A protein surface that mixes hydrophobic side chains with lysines and arginines poses a double problem: a binder must cover the nonpolar patches while leaving the charges paired or in water. The target here, a ribonuclease P protein component from Bacteroidota, presents such a surface across its β-strands and neighboring helices. The binder is an antibody Fv.

Target: MCVKVKNYLYQSNYSTKVPAKFNKQERLCSKKQIDLLFQKGSSTIAFPLKLIYMETELAYVKPCQAMFVVPKRSFKKAHDRNKLKRRMREAYRLNKNALYEALNLKNKKIILSFLFVGKKAEEYKEIETAIILQLKKIEVALKPVK

Starting design: VH: QVQLKQSDAELVKPGASVKISCKASGYTDTLAEMHWVKQKPEQGLDWIGYIIIELDYTKYNEKFKDKVTLTADKSSSTASMHLNSLTSEDSAVYFCKREFVVEDYWGQGTTLTVSS VL: DILMTQSHKFMSTSVGDRVSITCKASQDVWKFVAWYQQKPGRSPKVLIYSASNRYTGVPDRFTGSGSGTDFTLTISNVQSEDLTDYFCQQTFGPPTTFGVGTKLELK

Backbone model:
Amino acid sequence: MCVKVKNYLYQSNYSTKVPAKFNKQERLCSKKQIDLLFQKGSSTIAFPLKLIYMETELAYVKPCQAMFVVPKRSFKKAHDRNKLKRRMREAYRLNKNALYEALNLKNKKIILSFLFVGKKAEEYKEIETAIILQLKKIEVALKPVK
Amino acid sequence: QVQLKQSDAELVKPGASVKISCKASGYTDTLAEMHWVKQKPEQGLDWIGYIIIELDYTKYNEKFKDKVTLTADKSSSTASMHLNSLTSEDSAVYFCKREFVVEDYWGQGTTLTVSS
Amino acid sequence: DILMTQSHKFMSTSVGDRVSITCKASQDVWKFVAWYQQKPGRSPKVLIYSASNRYTGVPDRFTGSGSGTDFTLTISNVQSEDLTDYFCQQTFGPPTTFGVGTKLELK
Repeated sequence: MCVKVKNYLYQSNYSTKVPAKFNKQERLCSKKQIDLLFQKGSSTIAFPLKLIYMETELAYVKPCQAMFVVPKRSFKKAHDRNKLKRRMREAYRLNKNALYEALNLKNKKIILSFLFVGKKAEEYKEIETAIILQLKKIEVALKPVK
Repeated sequence: QVQLKQSDAELVKPGASVKISCKASGYTDTLAEMHWVKQKPEQGLDWIGYIIIELDYTKYNEKFKDKVTLTADKSSSTASMHLNSLTSEDSAVYFCKREFVVEDYWGQGTTLTVSS
Repeated sequence: DILMTQSHKFMSTSVGDRVSITCKASQDVWKFVAWYQQKPGRSPKVLIYSASNRYTGVPDRFTGSGSGTDFTLTISNVQSEDLTDYFCQQTFGPPTTFGVGTKLELK
């Protein structure tokens, strides 16, 4: 994908991949919150992913819950959808820490959905680049204007 | 407040190349996307592509990839669209638009006329 | 590419009326549709994003609805300044595509 995106992120200390867990409490599973997210959430795109997010109240210690969506109409076979979801989840797991730090410093909690909007399965590197860019966009969007 | 100022209207001959610029001013986020849109009368709007100025990262509509090159100058917060091998079909109003999350700002448009 | 179809190029109405402009996507775009207003000689102005969310500063008389493939922009209590062009756009993914527009005219 784009060397400049990776170089930008390294220059800003946005982060080396650190092995990290993505446990069940970090999954967005509440139907009420999912419905609200898709109704009222803010969205942004970094092809092949669309990100929807919103600030919310979470009882959980960690500041973020995330979900990963691959539309059935785009990929008829479940195994293909699950493969893409695993790639998206792995890229998020390895790159979420800078966002978590920013959220904790601001005492903010958010819910996220990553939606695959491409027509074909993309390579892991393309999915990871899109995840990293979208996480950085959220981090910047949550900062005060000054 | 973000403002987008586009370069002036152009009258050019077939076969020439042209550069249309879009300068962002006001408080802006460097990860915002600068999109380009073509509008011809009777044909509506065509999305051309976008550039993220800070990253020099581009995504093109395949329809335009051989006609258009998008560039950016980070120091001046200016995005530029280069059109090559102009024909009468390239005569249109071209808009830049800046997107960042829910923020949506449009330039005033640049009219390109390709005439022999 | 996802085709966005506005079935009426022109619609006639009167000041004070309620009018609905429709847009159909050639495939499921979920709620990722935006609506724009454009006056002659001007750049488009976003009215609605994500099918039903009013953009900042847009009057309450503009309402968006729909999901999947069928979308509607409704203008209640039409004002004289509303008699102009309206476009839908799918924002699901690239290439993002627009309807050809509907011109709202005085009856």

All structures and binding effects described here come from computation, and none is an experimental result. Residues marked heavy or light belong to the antibody, and the rest to the target. Numbering runs sequentially along each chain and follows no antibody scheme. Each mutant is made from, and compared with, the best design so far.

## Light T96F

The calculation favors light T96F, which becomes the best design so far. Neither side chain at this CDR-L3 position makes steady contact with the target, so the benefit may be indirect. Elsewhere, heavy L55 now meets L133 and heavy Y57 hydrogen-bonds to the backbone of F47, while light P94 leaves I45.

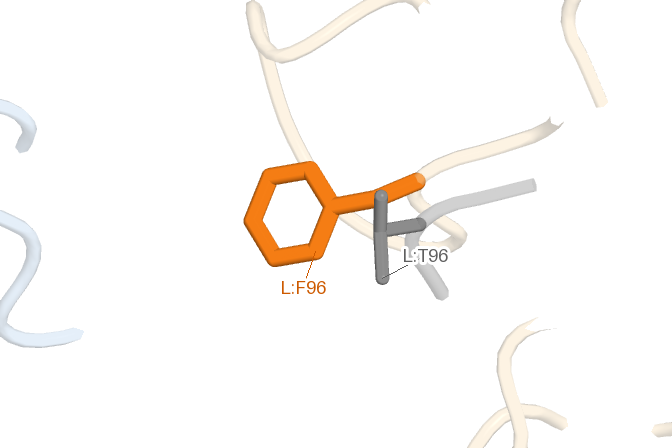
Light T96F, with the old side chain gray and the new one orange; target residues, blue in close-ups, are too distant to appear here. These views use one predicted model apiece and draw its polar contacts as dashes; the text counts only contacts that most of the models share.

## Light Q27R and W30E

Light Q27R with light W30E leaves predicted binding about the same, and the pair is not kept. In CDR-L1, the tryptophan covers F38, V69 and L115, whereas the glutamate forms a salt bridge with K50. The arginine finds no steady partner. Because the antibody also docks differently, the tie does not show that the tryptophan is dispensable in the original arrangement.

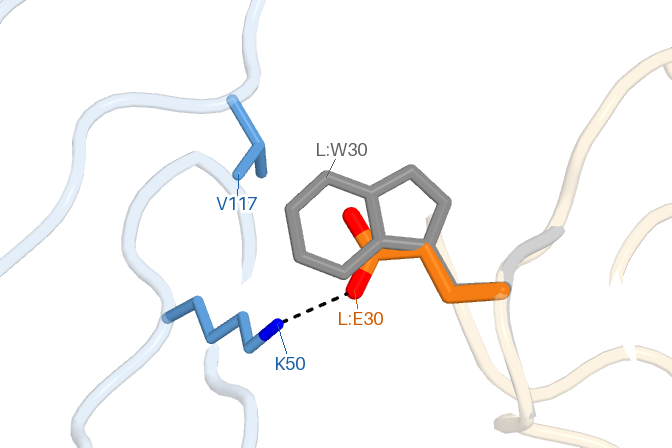
Light W30E near target K50 and V117, with the old binder superimposed on the new pose.

## Heavy L31K

Heavy L31K is predicted to bind far worse. This CDR-H1 leucine lies against L133, K136 and K137 on a target helix; with lysine, the model cannot place the antibody reliably. A positive charge beside two target lysines probably adds repulsion to the loss of nonpolar contact.

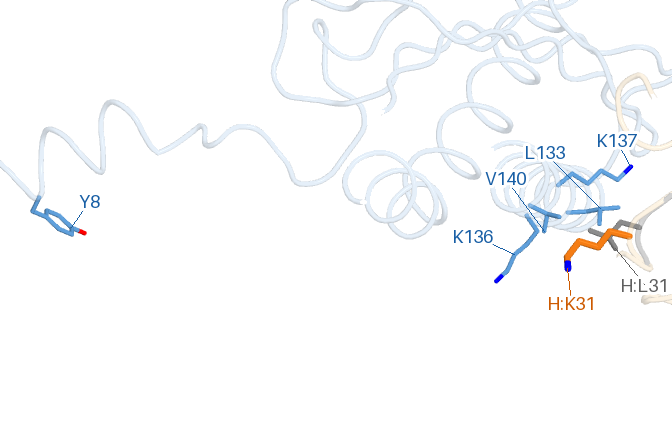
Heavy L31K beside target L133, K136 and K137.

## Heavy K59N and F100L

The combination of heavy K59N and heavy F100L is disfavored by the calculation. Asparagine retains little of the lysine's contact with F47, and leucine in CDR-H3 loses the phenylalanine's hold on K137, V140 and A141. The contacts gained with light T96F also disappear. Either smaller side chain could be responsible.

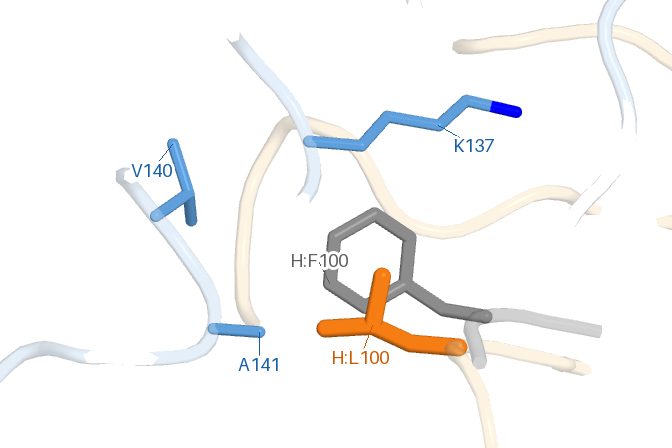
Heavy F100L with target K137, V140 and A141.

## Light S50Y

By the model, light S50Y is much less likely to bind. The CDR-L2 serine only grazes Q39 and G41, while tyrosine contacts F38, Q39 and I52 and hydrogen-bonds to the F38 backbone. These added contacts do not explain the result, though the ring may be too bulky to fit without strain.

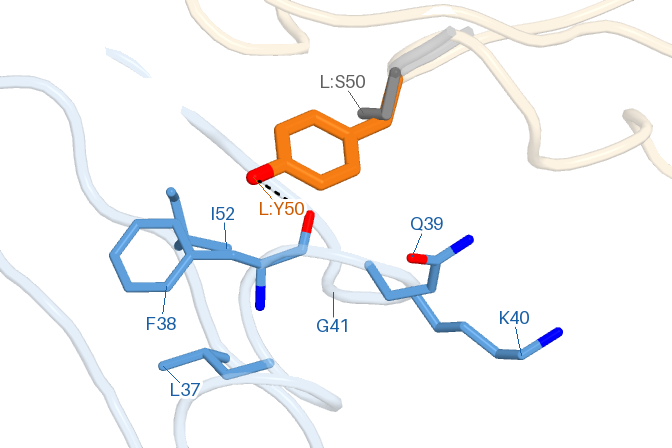
Light S50Y among target F38, Q39, G41 and I52.

## Light D28E and W30F

The mutant carrying light D28E and light W30F is predicted to bind worse. Light position 28 loses its backbone hydrogen bond to R73. The smaller ring at light position 30 keeps L115 and meets P71, but gives up F38 and V69. Even conservative mutations can thus disturb the fit, although their separate costs are unknown.

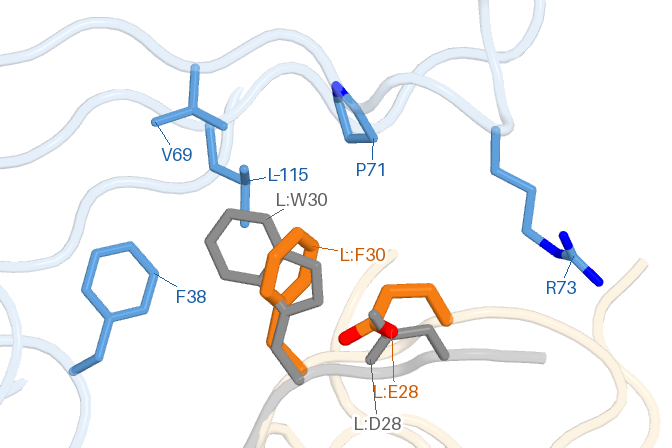
Light W30F and D28E with target F38, V69, P71, R73 and L115.

## Heavy Y57H and light F92Y

Heavy Y57H with light F92Y is predicted to bind better, and both are carried forward. Histidine gives up the hydrogen bond to the F47 backbone, and the new tyrosine stays on L115 and V117 but leaves R73. Meanwhile heavy E33 gains a hydrogen bond to the I45 backbone. That bond may contribute, but neither mutation can be credited alone.

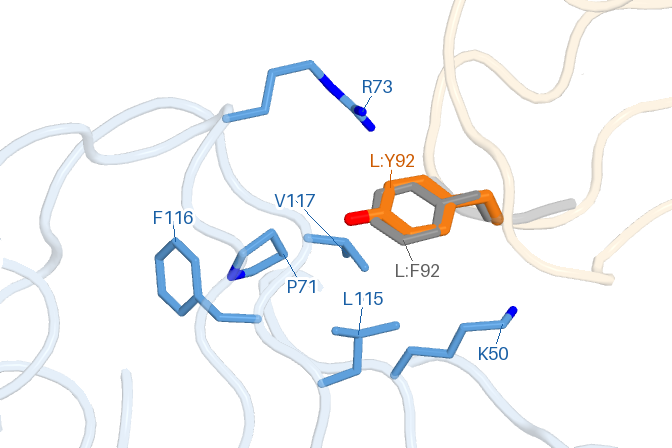
Light F92Y near target R73, L115 and V117.

## Heavy I52W and light N53E

The calculation is essentially indifferent to heavy I52W with light N53E, so neither is retained. Tryptophan keeps the isoleucine's contact with L133, adds A46 and K137, and hydrogen-bonds to the I45 backbone. Glutamate engages Q39 and K40 more closely than asparagine does. Heavy V101 loses Y53, however, which may offset these gains.

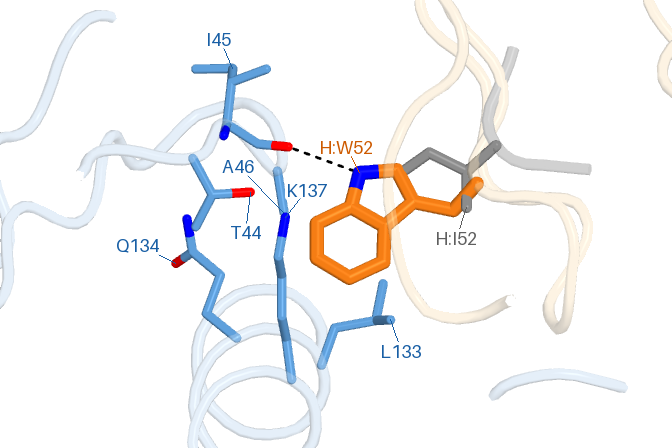
Heavy I52W with target I45, A46, L133 and K137.

## Heavy D29P and E33D

Predicted binding hardly changes with heavy D29P and heavy E33D, and the best design so far stands. Proline loosens the contact with V140. The shorter acid at heavy position 33 loses hydrogen bonds to T44 and I45 but preserves the salt bridge to K137, suggesting that the charge pair may matter more.

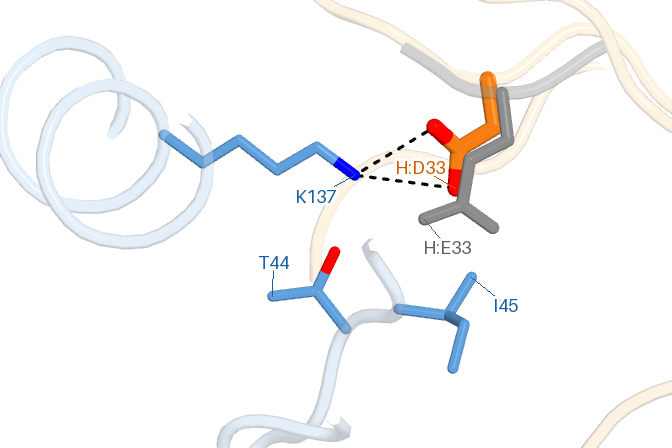
Heavy E33D beside target T44, I45 and K137.

## Light Q27A and Y92T

Together, light Q27A and light Y92T make binding less likely in the model. Light position 27 only brushes R73 before and after. The clearer change is at light position 92, where threonine scarcely reaches the L115 and V117 surface that tyrosine covers. Loss of the ring is the likelier cause, though it is not isolated.

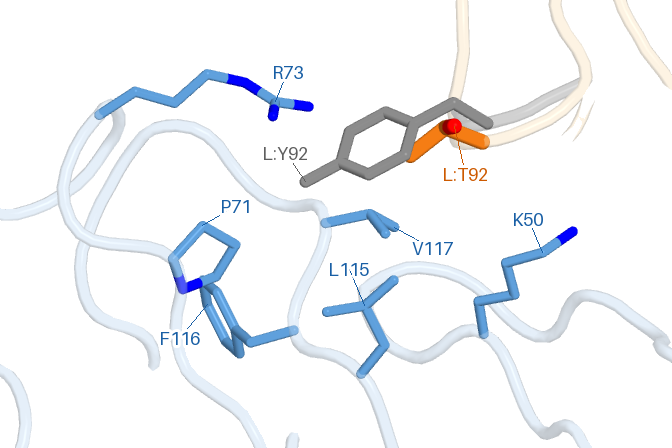
Light Y92T near target K50, R73, L115 and V117.

## Heavy L31V and Y50I

Heavy L31V with heavy Y50I is strongly disfavored by the calculation. Valine stays on the helix, exchanging K136 for L133. Isoleucine in CDR-H2 replaces neither the tyrosine's contact with I45 nor its hydrogen bond to the F47 backbone. That loss plausibly dominates, but the valine may share the blame.

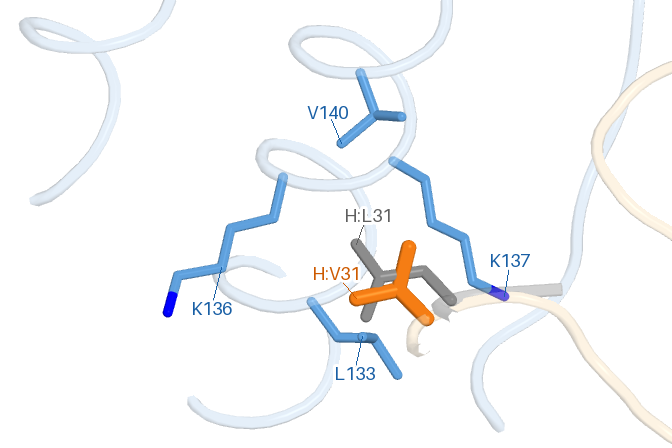
Heavy L31V with target L133, K136, K137 and V140.

## Light T91I and F96Y

The mutant with light T91I and light F96Y is predicted to bind far worse. Beforehand, the backbone of light T91 hydrogen-bonds to K50, and light F96 has come to rest against I45. Afterward, no reliable complex emerges. Extra bulk or a buried hydroxyl might disturb CDR-L3, but the contacts cannot settle the matter.

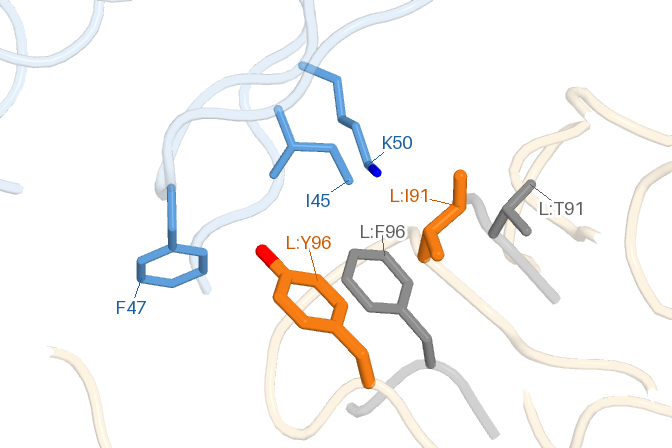
Light T91I and F96Y with target I45, F47 and K50.

## Light F96I

Light F96I is disfavored by the calculation. Isoleucine loses the phenylalanine's contact with I45, although light P94 now meets that residue. Hydrophobicity alone seems insufficient here; the reach and flat shape of the ring probably matter.

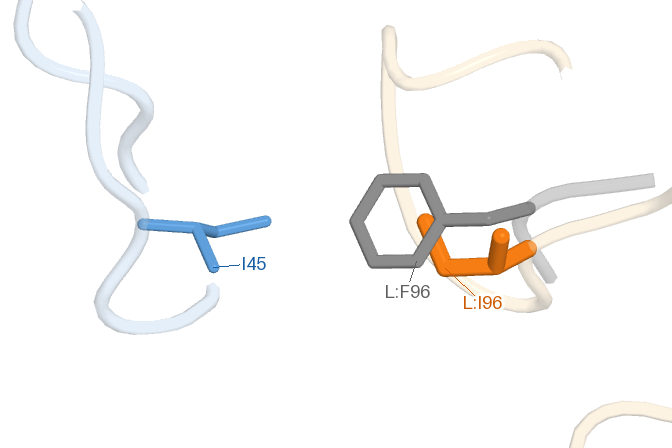
Light F96I beside target I45.

## Light S50Y and Y92I

Combining light S50Y with light Y92I makes binding far less likely, by the model. The antibody docks differently: light position 50 moves from near G41 to L133, and light position 92 from L115 and V117 to V140 and A141. Since light S50Y is already strongly disfavored alone, this mutant says little about the isoleucine.

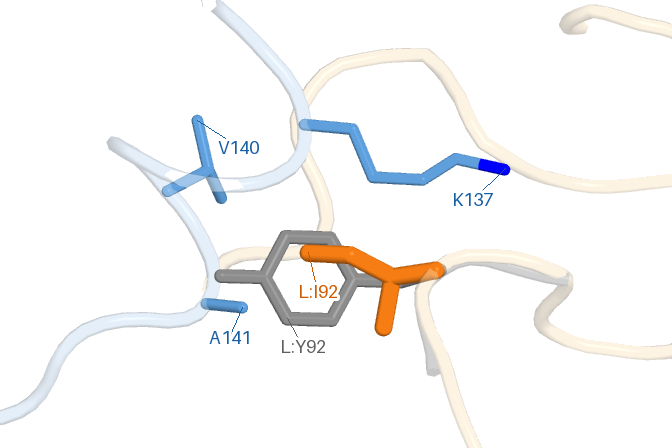
Light Y92I near target K137, V140 and A141, with the old binder superimposed on the new pose.

## Heavy V101F and light N53R

Heavy V101F with light N53R is favored by the calculation and becomes the best design so far. Where valine meets only Y53, phenylalanine also reaches S42, S43, T44 and L51 on the strands and K137 and A141 on the helix. Arginine replaces a glancing contact with hydrogen bonds to the K40 and G41 backbone. Both may help, despite the loss of the bond from heavy E33 to I45.

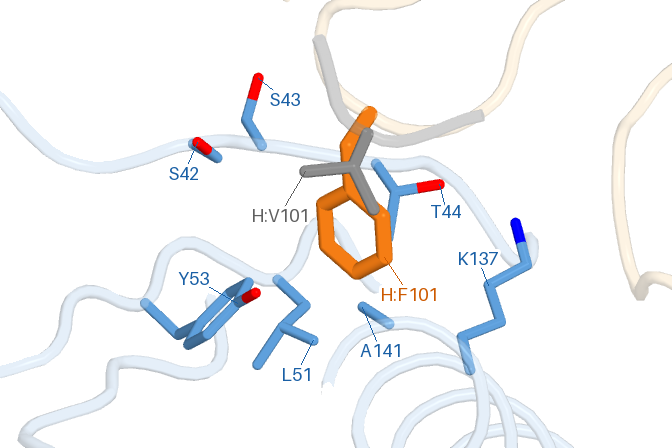
Heavy V101F among target S42, T44, L51, Y53, K137 and A141.

## Heavy V102T and light T91D

Heavy V102T with light T91D is predicted to bind about equally well and is not adopted. Heavy position 102 skims S42 either way. The aspartate keeps the backbone hydrogen bond to K50 and adds a salt bridge, whose benefit may be spent on stripping water from the two charges.

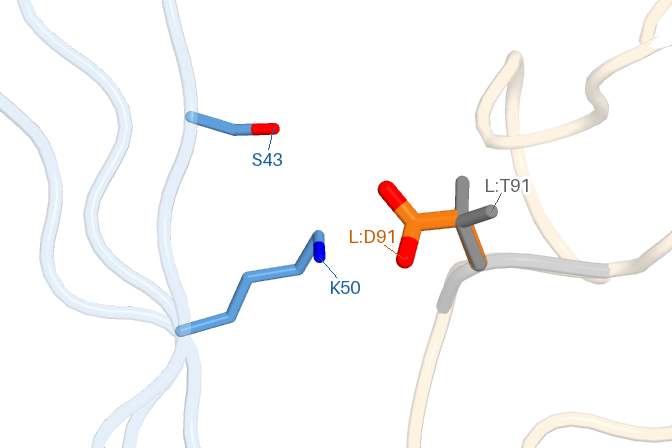
Light T91D with target S43 and K50.

## Heavy F101A

The model finds heavy F101A much less likely to bind. Alanine reduces the ring's broad contact to a faint touch on S43 and Y53; heavy I52 also loses L133, and heavy F100 loses K137. This single mutation shows that the design depends on the ring, probably because it fills the space between strands and helix.

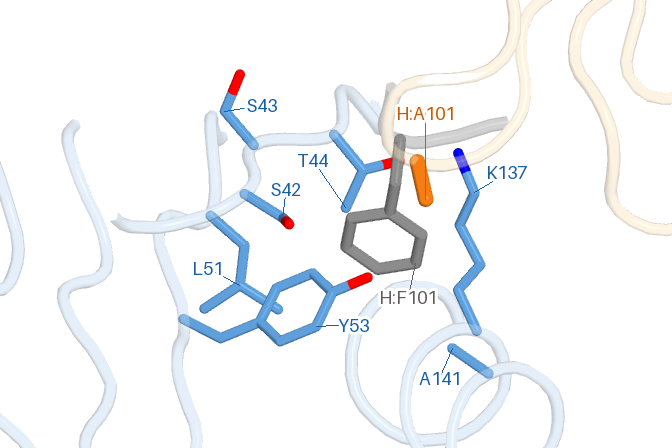
Heavy F101A with target S43, L51, Y53, K137 and A141.

## What the predictions favor

The best design overall carries heavy Y57H and V101F with light N53R, F92Y and T96F. It is predicted to bind far better than the start, with a confidently modelled interface.

Final design: VH: QVQLKQSDAELVKPGASVKISCKASGYTDTLAEMHWVKQKPEQGLDWIGYIIIELDHTKYNEKFKDKVTLTADKSSSTASMHLNSLTSEDSAVYFCKREFFVEDYWGQGTTLTVSS VL: DILMTQSHKFMSTSVGDRVSITCKASQDVWKFVAWYQQKPGRSPKVLIYSASRRYTGVPDRFTGSGSGTDFTLTISNVQSEDLTDYFCQQTYGPPFTFGVGTKLELK

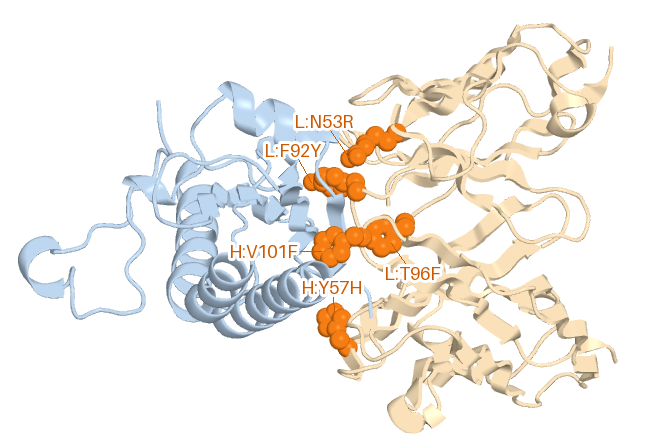
The final complex, with the target pale blue, the binder pale orange and the side chains that differ from the start as orange spheres.

The predictions favor aromatic side chains on this target's nonpolar patches. Single mutations support phenylalanine at heavy position 101, between strands and helix, and at light position 96, beside I45. Paired mutations suggest keeping heavy F100 on the helix, heavy Y50 at I45 and F47, light W30 over F38, V69 and L115, and light Y92 over L115 and V117. Around these rings, the favored design has a leucine at heavy position 31, an acid at heavy position 33 facing K137, and an arginine at light position 53 bonded to the target backbone.

The calculations argue against lysine at heavy position 31, tyrosine in place of the small light S50, and shrinking the rings that cover those patches. Extra hydrogen bonds or salt bridges do not by themselves ensure better predicted binding.